The starting design is a 64-residue minibinder, set against a protein from Roseimaritima multifibrata annotated as a nickel uptake substrate-specific transmembrane region.

Target sequence: MRFRSSILFALLLCCSTLCGQSPLATDITLTGKVWMANGEPAVGATILCDDYSPEPVRVLTDENGDFLLRVEGHWDTQISAASNDLRQQAALRISSADLRSVQNEPIRIQLRDARPIQLEIRKNGEPVAAARIGIQNRPLSLTKTDSDGNATAWVPADEKVDRIWVFHPQEGVAAWEPGQSDHQLQDGVPLQLSMHSANPHLIRMRDQFRDPVEGVTGMLPKT

Starting design: MLEEIEAEVISRDDRRIRIRLEGRVIEIPVNGIVAIVDPSPDGTPAFIEARRKGRELEAYLFSL

Folding the sequences together gives this model.
Amino acid sequence: MRFRSSILFALLLCCSTLCGQSPLATDITLTGKVWMANGEPAVGATILCDDYSPEPVRVLTDENGDFLLRVEGHWDTQISAASNDLRQQAALRISSADLRSVQNEPIRIQLRDARPIQLEIRKNGEPVAAARIGIQNRPLSLTKTDSDGNATAWVPADEKVDRIWVFHPQEGVAAWEPGQSDHQLQDGVPLQLSMHSANPHLIRMRDQFRDPVEGVTGMLPKT
Amino acid sequence: MLEEIEAEVISRDDRRIRIRLEGRVIEIPVNGIVAIVDPSPDGTPAFIEARRKGRELEAYLFSL
């Protein structure tokens, strides 16, 4: 299933049984529809796929709120959607294991109101530029602080925000959490965060990575 | 050494790597993009940055 590996082993295989089968496509076409909070189609909304990537895929919804994406079925798919004025947003994640079953029905995305929170990020009194901002339980935003340490985070207007994260590879990390007793997020009131140096851990990757295809799979037909 | 943590590589290509770190499966983009991982059992948040160094990939875990 996940990789079912073998069969859609492709191409190569084919033994007579496999000759009658289509190779598993690595690209999946997803369709979907986006609605504004008031129930109308979200026209001209931005759909951003794989927004962790430095080169995320971006498409717009049409006059009916419909969109089409091509995604790699080998990886989980993360989709963010925003109205053209950014004031309504939504996000969802589809595991790679589920992509085949969802490709047969349009994905439904309901936008919800979002509100801007102004962030001011400093370390030792100095602004921190190019820090990245994330909100727990939502796709990571690619928004970065500017040269004055300022950025806007768009948080759900009608959901509790558990955390706002700030990360910079050289300057460290910061976080805001509601249980830290100071205050709630407020529109129009900048949230000041002080970064702390962080000592990174190198992630040692110990097992040999094996691409999902190798081996003799090509052997059935000829590999 | 106390500055290293081990992860098992599950799969990867030129754009992403999927690892198992402390029992969690995490997908990390390979070109300097930060992934936010779920909190640890004690709620400590963490970030991972992966960066290409030539033909190798280095990944760093940052936690508060």

The binder's first and sixth strands form backbone hydrogen bonds along the target's His201 to Arg206 stretch. Binder Phe47 and Phe62 rest on a largely nonpolar target surface around Phe167, while binder Arg16 and Arg18 lie against target Trp75.

All complexes here are modeled, and every binding outcome is a prediction drawn from them. Each round makes substitutions in the incumbent, the best binder so far.

## Round 1: the amino terminus

What happens with Met1 to Ser and Glu3 to Pro?

Result: The binder is predicted to bind better and becomes the incumbent. In a shifted pose, Pro3 keeps the backbone hydrogen bond to target Leu202 and adds packing on target His201. Position 1 makes no lasting contact either way, so proline's ring is the likelier, though untested, explanation.

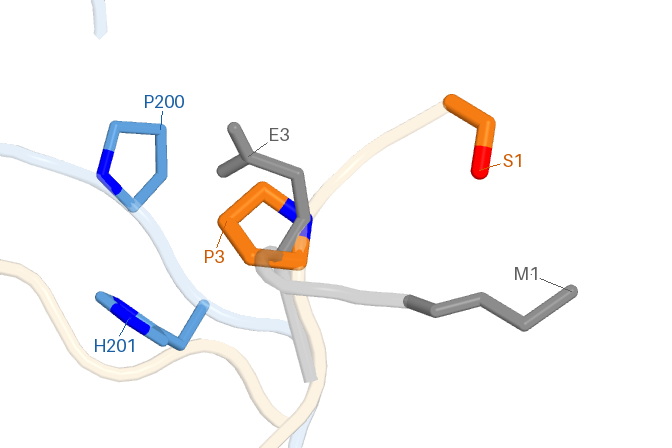
Glu3 to Pro and Met1 to Ser near target Pro200 and His201, with old side chains gray (old binder overlaid on the new pose), new ones orange and target residues blue. Each close-up shows one of several predicted models, with close polar atoms joined by dashes; a bond that most other predictions lack is treated as absent in the text.

## Round 2: two valines

How do Val25 to Ile and Val37 to Leu fare?

Result: Predicted binding is essentially unchanged, and the incumbent stays. Position 25 remains off the interface. The longer Leu37 reaches target Gln136, which valine did not, without evident benefit.

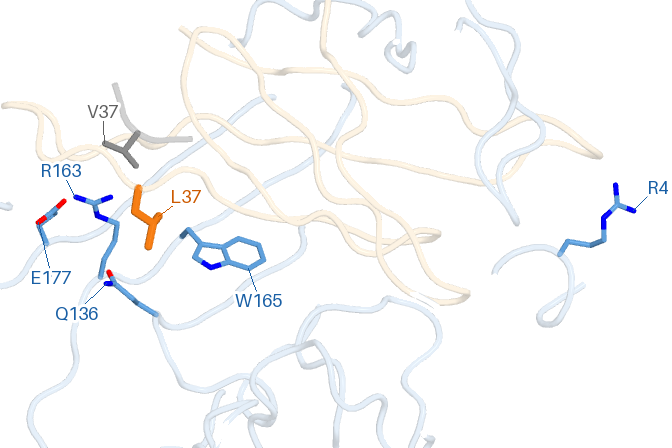
Val37 to Leu near target Gln136, Arg163 and Trp165.

## Round 3: first and sixth strands

What follows from Glu4 to Asp and Leu57 to Met?

Result: A predicted loss, so both are dropped. The shorter Asp4 keeps the salt bridge to target Arg204 but no longer packs on it or on target Leu202. Position 57 trades packing on target Met205 for a backbone bond to target Gly215. The pose moves and the binder's backbone bonds to target Leu202 disappear, suggesting weakened strand pairing.

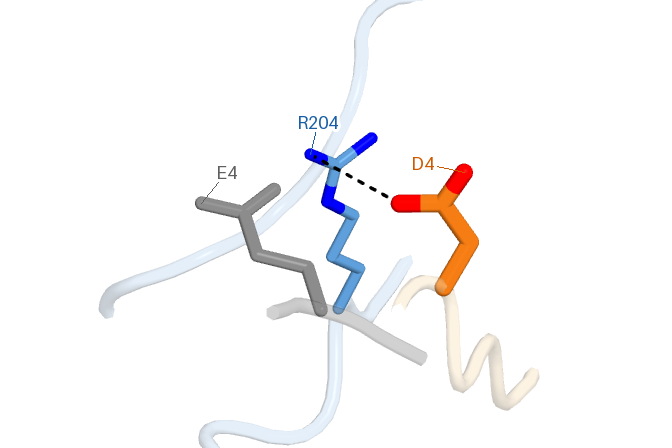
Glu4 to Asp beside target Arg204, with the old binder overlaid on the new pose.

## Round 4: nonpolar replacements

What comes of Arg16 to Phe, Pro45 to Val and Glu49 to Leu?

Result: This variant is predicted to bind worse and is set aside. Arg16 only grazed the target, but Pro45 packed on target Val173 and Ala175, and Glu49 paired with target Arg132 and lay against target Phe167. In the shifted pose, none of the replacements holds a contact. Added hydrophobicity apparently cannot replace fit and charge pairing.

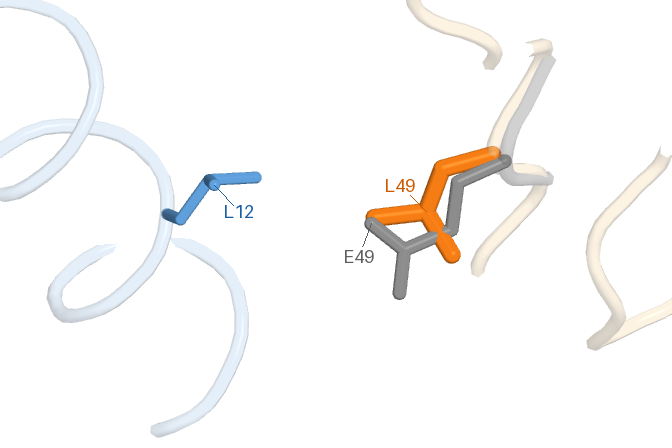
Glu49 to Leu near target Leu12, with the old binder overlaid on the new pose.

## Round 5: the loop after the first strand

What does Asp13 to Ser do?

Result: It brings a predicted gain and is carried forward. The incumbent's Asp13 had no stable partner, whereas Ser13 hydrogen-bonds to target Glu72. A neutral hydroxyl plausibly suits this acidic neighbor better than another negative charge. The pose also adjusts, bringing binder Ile33 to target Tyr52 and binder Ala35 to target Trp165.

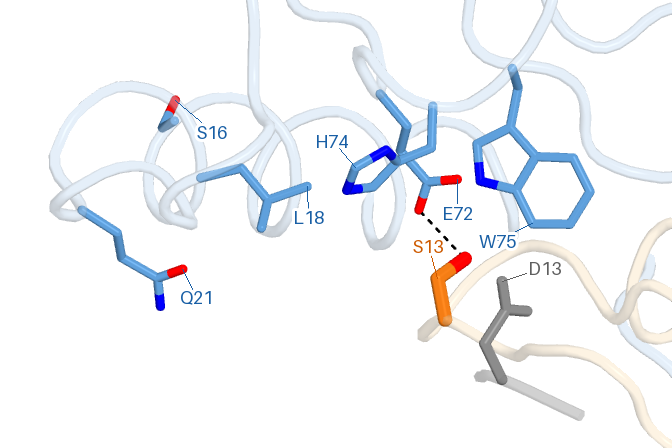
Asp13 to Ser near target Glu72, His74 and Trp75.

## Round 6: the carboxyl terminus

Does Leu64 to Met make a difference?

Result: The prediction is about level, so Leu64 stays. Both side chains pack on target Val173 and His196, and their similar size and nonpolar character seem to serve equally well.

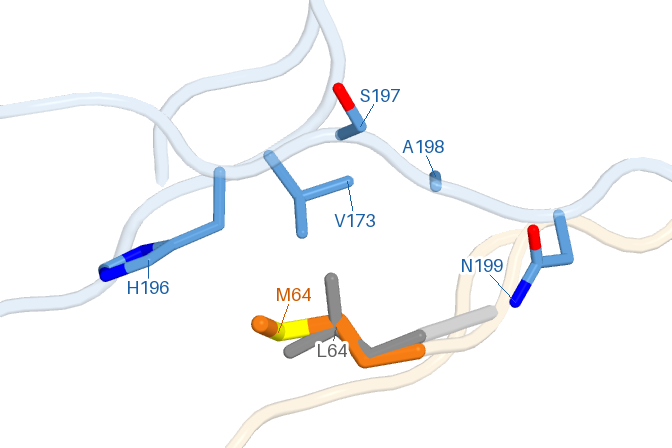
Leu64 to Met beside target Val173 and His196.

## Round 7: the second strand

How does Arg16 to Asn turn out?

Result: The predicted loss is large, and Arg16 is retained. In the incumbent it forms a salt bridge with target Asp50 and lies against target Trp75. The variant cannot be placed reliably, probably because asparagine lacks both the positive charge and the reach.

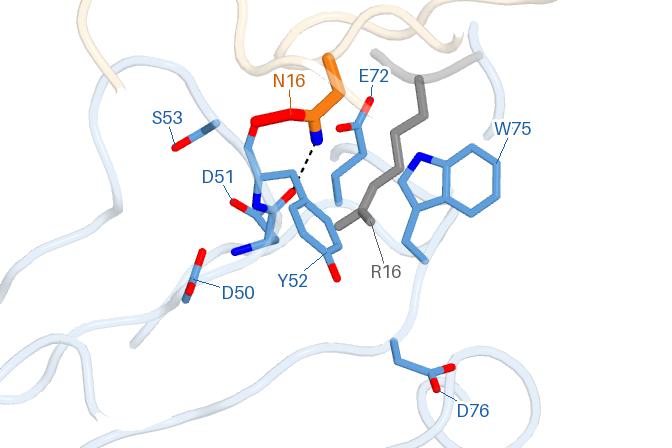
Arg16 to Asn near target Asp50, Glu72 and Trp75.

## Round 8: a loop and the fifth strand

What about Pro3 to Ile with Arg52 to Asn?

Result: The pair is predicted to bind worse and is discarded. Ile3 preserves proline's contacts with target His201 and Leu202, and binder position 52 has no steady partner before or after. The pose shifts and binder Phe62 leaves target Pro169, but contacts at the substituted sites do not explain the outcome.

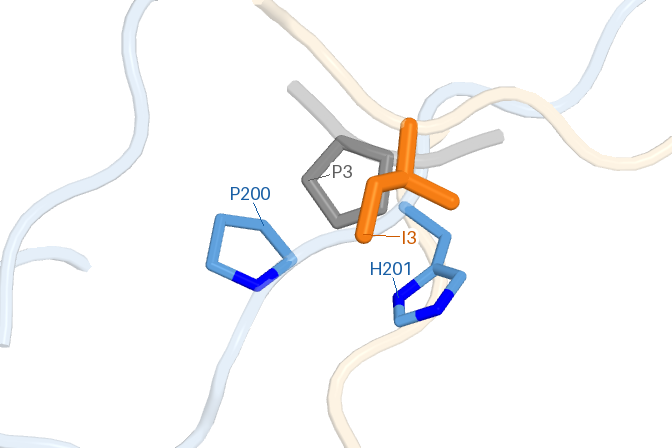
Pro3 to Ile beside target Pro200 and His201.

## Round 9: a loop and two strands

What is the effect of Leu2 to Val, Ala7 to Glu and Leu57 to Pro?

Result: Predicted binding is far worse, with no dependable placement, and the incumbent stands. Leu2 had packed on target Pro200, and Ala7 had backbone bonds to target Arg204 and Arg206. Leu57 lacked a steady contact, but proline has no backbone NH and may disrupt its strand. Any of these substitutions could be responsible.

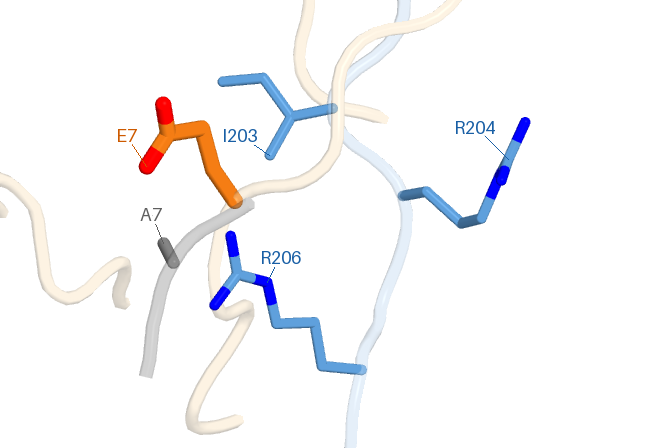
Ala7 to Glu near target Ile203, Arg204 and Arg206.

## Round 10: hydroxyl groups

How does the binder respond to Val37 to Ser and Phe62 to Tyr?

Result: A predicted gain makes this the incumbent. Ser37 only brushes target Arg163, where valine packed. Tyr62 keeps the aromatic packing on target Phe167, Pro169, Ala198 and Pro200. Elsewhere, binder Arg16 gains a salt bridge to target Glu72, which may help, though neither substitution can be credited alone.

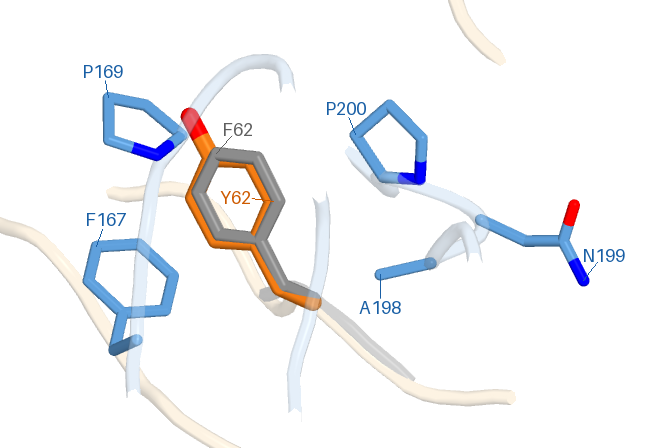
Phe62 to Tyr among target Phe167, Pro169, Ala198 and Pro200.

## Round 11: a strand and a loop

Where do Arg18 to Phe and Ser37 to Leu lead?

Result: They lead to a predicted loss and are not kept. Arg18 packed on target Trp75 and hydrogen-bonded to the backbone of target His74, while Phe18 does neither. Leu37 packs on target Gln136 and Arg163, but the pose shifts and binder Arg15 loses its salt bridges. Since Leu37 appeared harmless in round 2, removing Arg18 is the likelier cause.

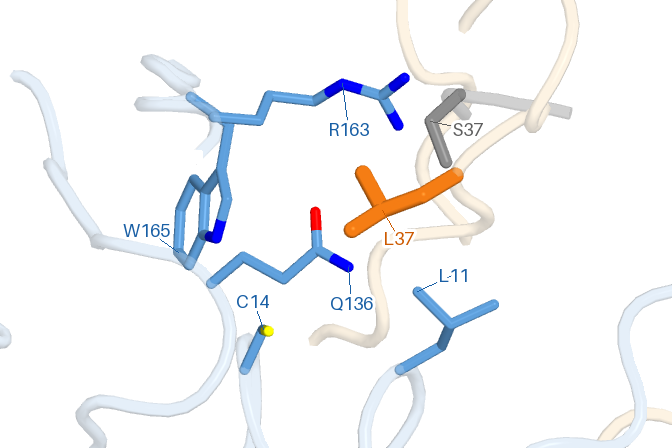
Ser37 to Leu near target Gln136, Arg163 and Trp165.

## Round 12: polar side chains

What happens with Asn31 to Ser, Pro45 to Asn and Leu61 to Tyr?

Result: The design is predicted to bind worse, leaving the incumbent in place. Ser31 still meets target Pro54, and Tyr61 retains leucine's contacts with target His201 and Ile203. Asn45, however, only skims the surface where proline packed on target Trp165 and Ala175. That loss may matter, as may the broken salt bridge between binder Arg16 and target Glu72.

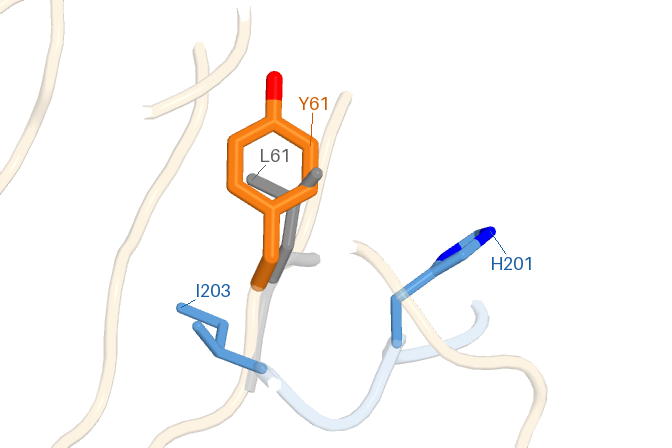
Leu61 to Tyr beside target His201 and Ile203.

## Round 13: branched side chains

How do Val30 to Ile, Ile33 to Val and Ile48 to Val compare?

Result: Together they are predicted to bind better and are adopted. Position 30 stays off the interface. Val33 keeps target Phe167 but gives up target Arg132 and Leu140, and Val48 still packs on target Ile203. The smaller side chains may allow closer seating, since binder Glu49 now reaches target Phe167 and binder Ala59 reaches target Met205.

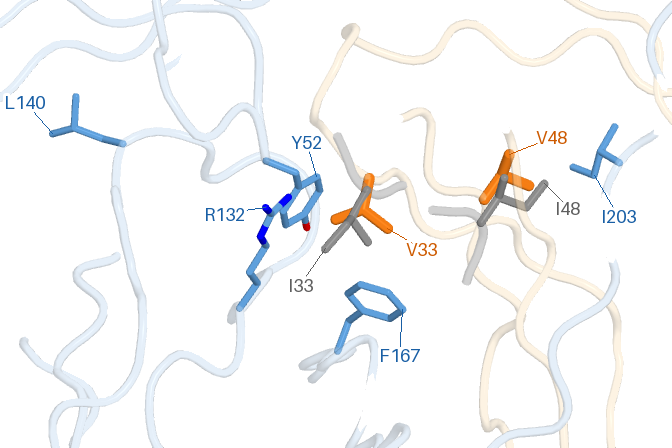
Ile33 to Val and Ile48 to Val near target Arg132, Leu140, Phe167 and Ile203.

## Round 14: the sixth strand

What does Ser63 to Thr change?

Result: Predicted binding holds steady, and Ser63 remains. Threonine keeps the backbone pairing with target Asn199 and adds further hydrogen bonding there, with no apparent advantage.

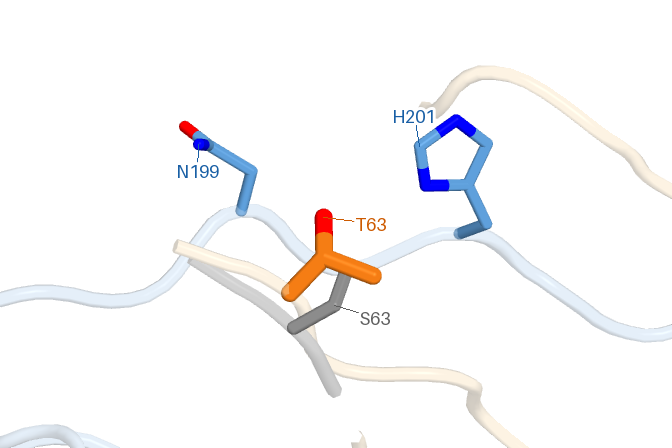
Ser63 to Thr near target Asn199 and His201.

## Round 15: removing hydroxyls

What results from Ser11 to Ala and Tyr60 to Phe?

Result: There is no clear predicted change, so neither is kept. Ala11 packs on target Trp75, which serine only grazed. Phe60 covers target Leu202 as tyrosine did, suggesting that the hydroxyl is dispensable.

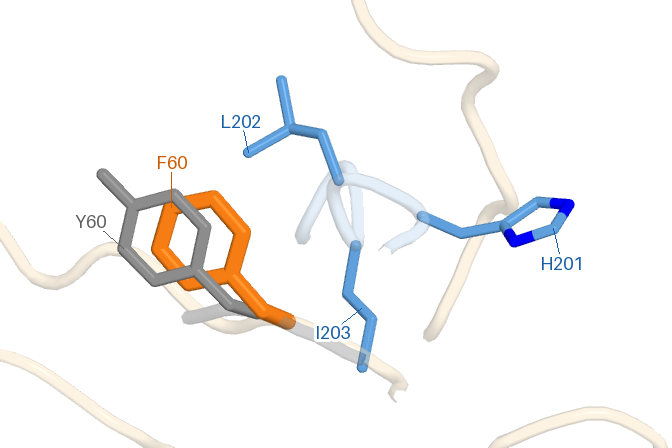
Tyr60 to Phe near target His201, Leu202 and Ile203.

## Round 16: charged and aromatic positions

How do Glu6 to Asp, Arg12 to Gln and Tyr60 to Phe fare?

Result: The prediction is about even, and the incumbent stays. Asp6 preserves the salt bridge to target Arg206, and Phe60 again covers target Leu202. Arg12 hovered near target Glu214 to Val216, whereas Gln12 engages target Met219 and Leu220, to little apparent effect.

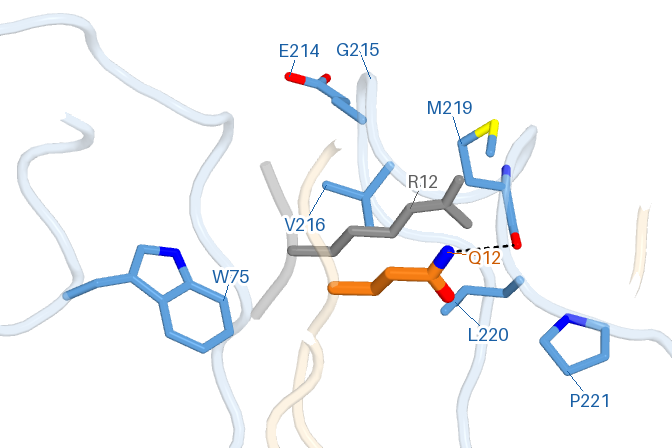
Arg12 to Gln near target Glu214, Met219 and Leu220.

## The overall best design

The round 13 design, which combines the substitutions from rounds 1, 5, 10 and 13, is predicted to bind far better than the start, with a confidently modeled interface.

Final design: SLPEIEAEVISRSDRRIRIRLEGRVIEIPINGVVAISDPSPDGTPAFVEARRKGRELEAYLYSL

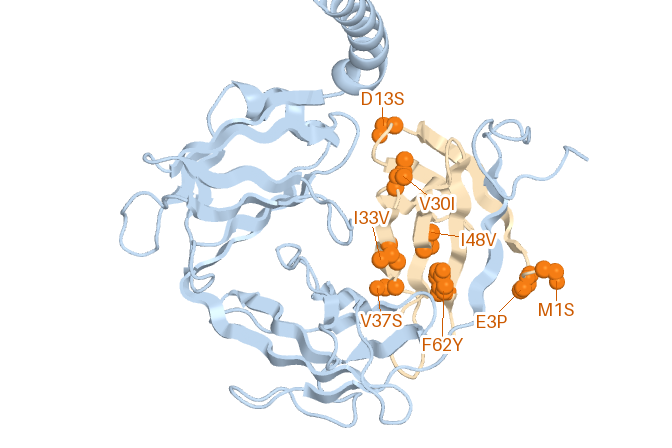
The final complex, with the target pale blue, the binder pale orange and side chains that differ from the start as orange spheres.

## What this target wants

The predictions favor intact backbone pairing with the target's Asn199 to Arg206 stretch, through binder positions 3, 5, 7, 9, 59, 61 and 63. Alongside it, they favor proline at binder position 3 and an acid at 6, facing target Arg206. The target surface around Trp165 and Phe167 suits binder aromatics at 47 and 62, proline at 45 and compact valine at 33, while valine at 48 serves against target Ile203. Near target Asp50, Glu72 and Trp75, the models favor binder arginines at 16 and 18 and serine at 13.

Changes to avoid are replacing those arginines, an acid at binder position 13 and, more tentatively, shortening binder Glu4, replacing binder Pro45 or putting proline into the sixth strand. Extra peripheral contacts alone bring little predicted benefit.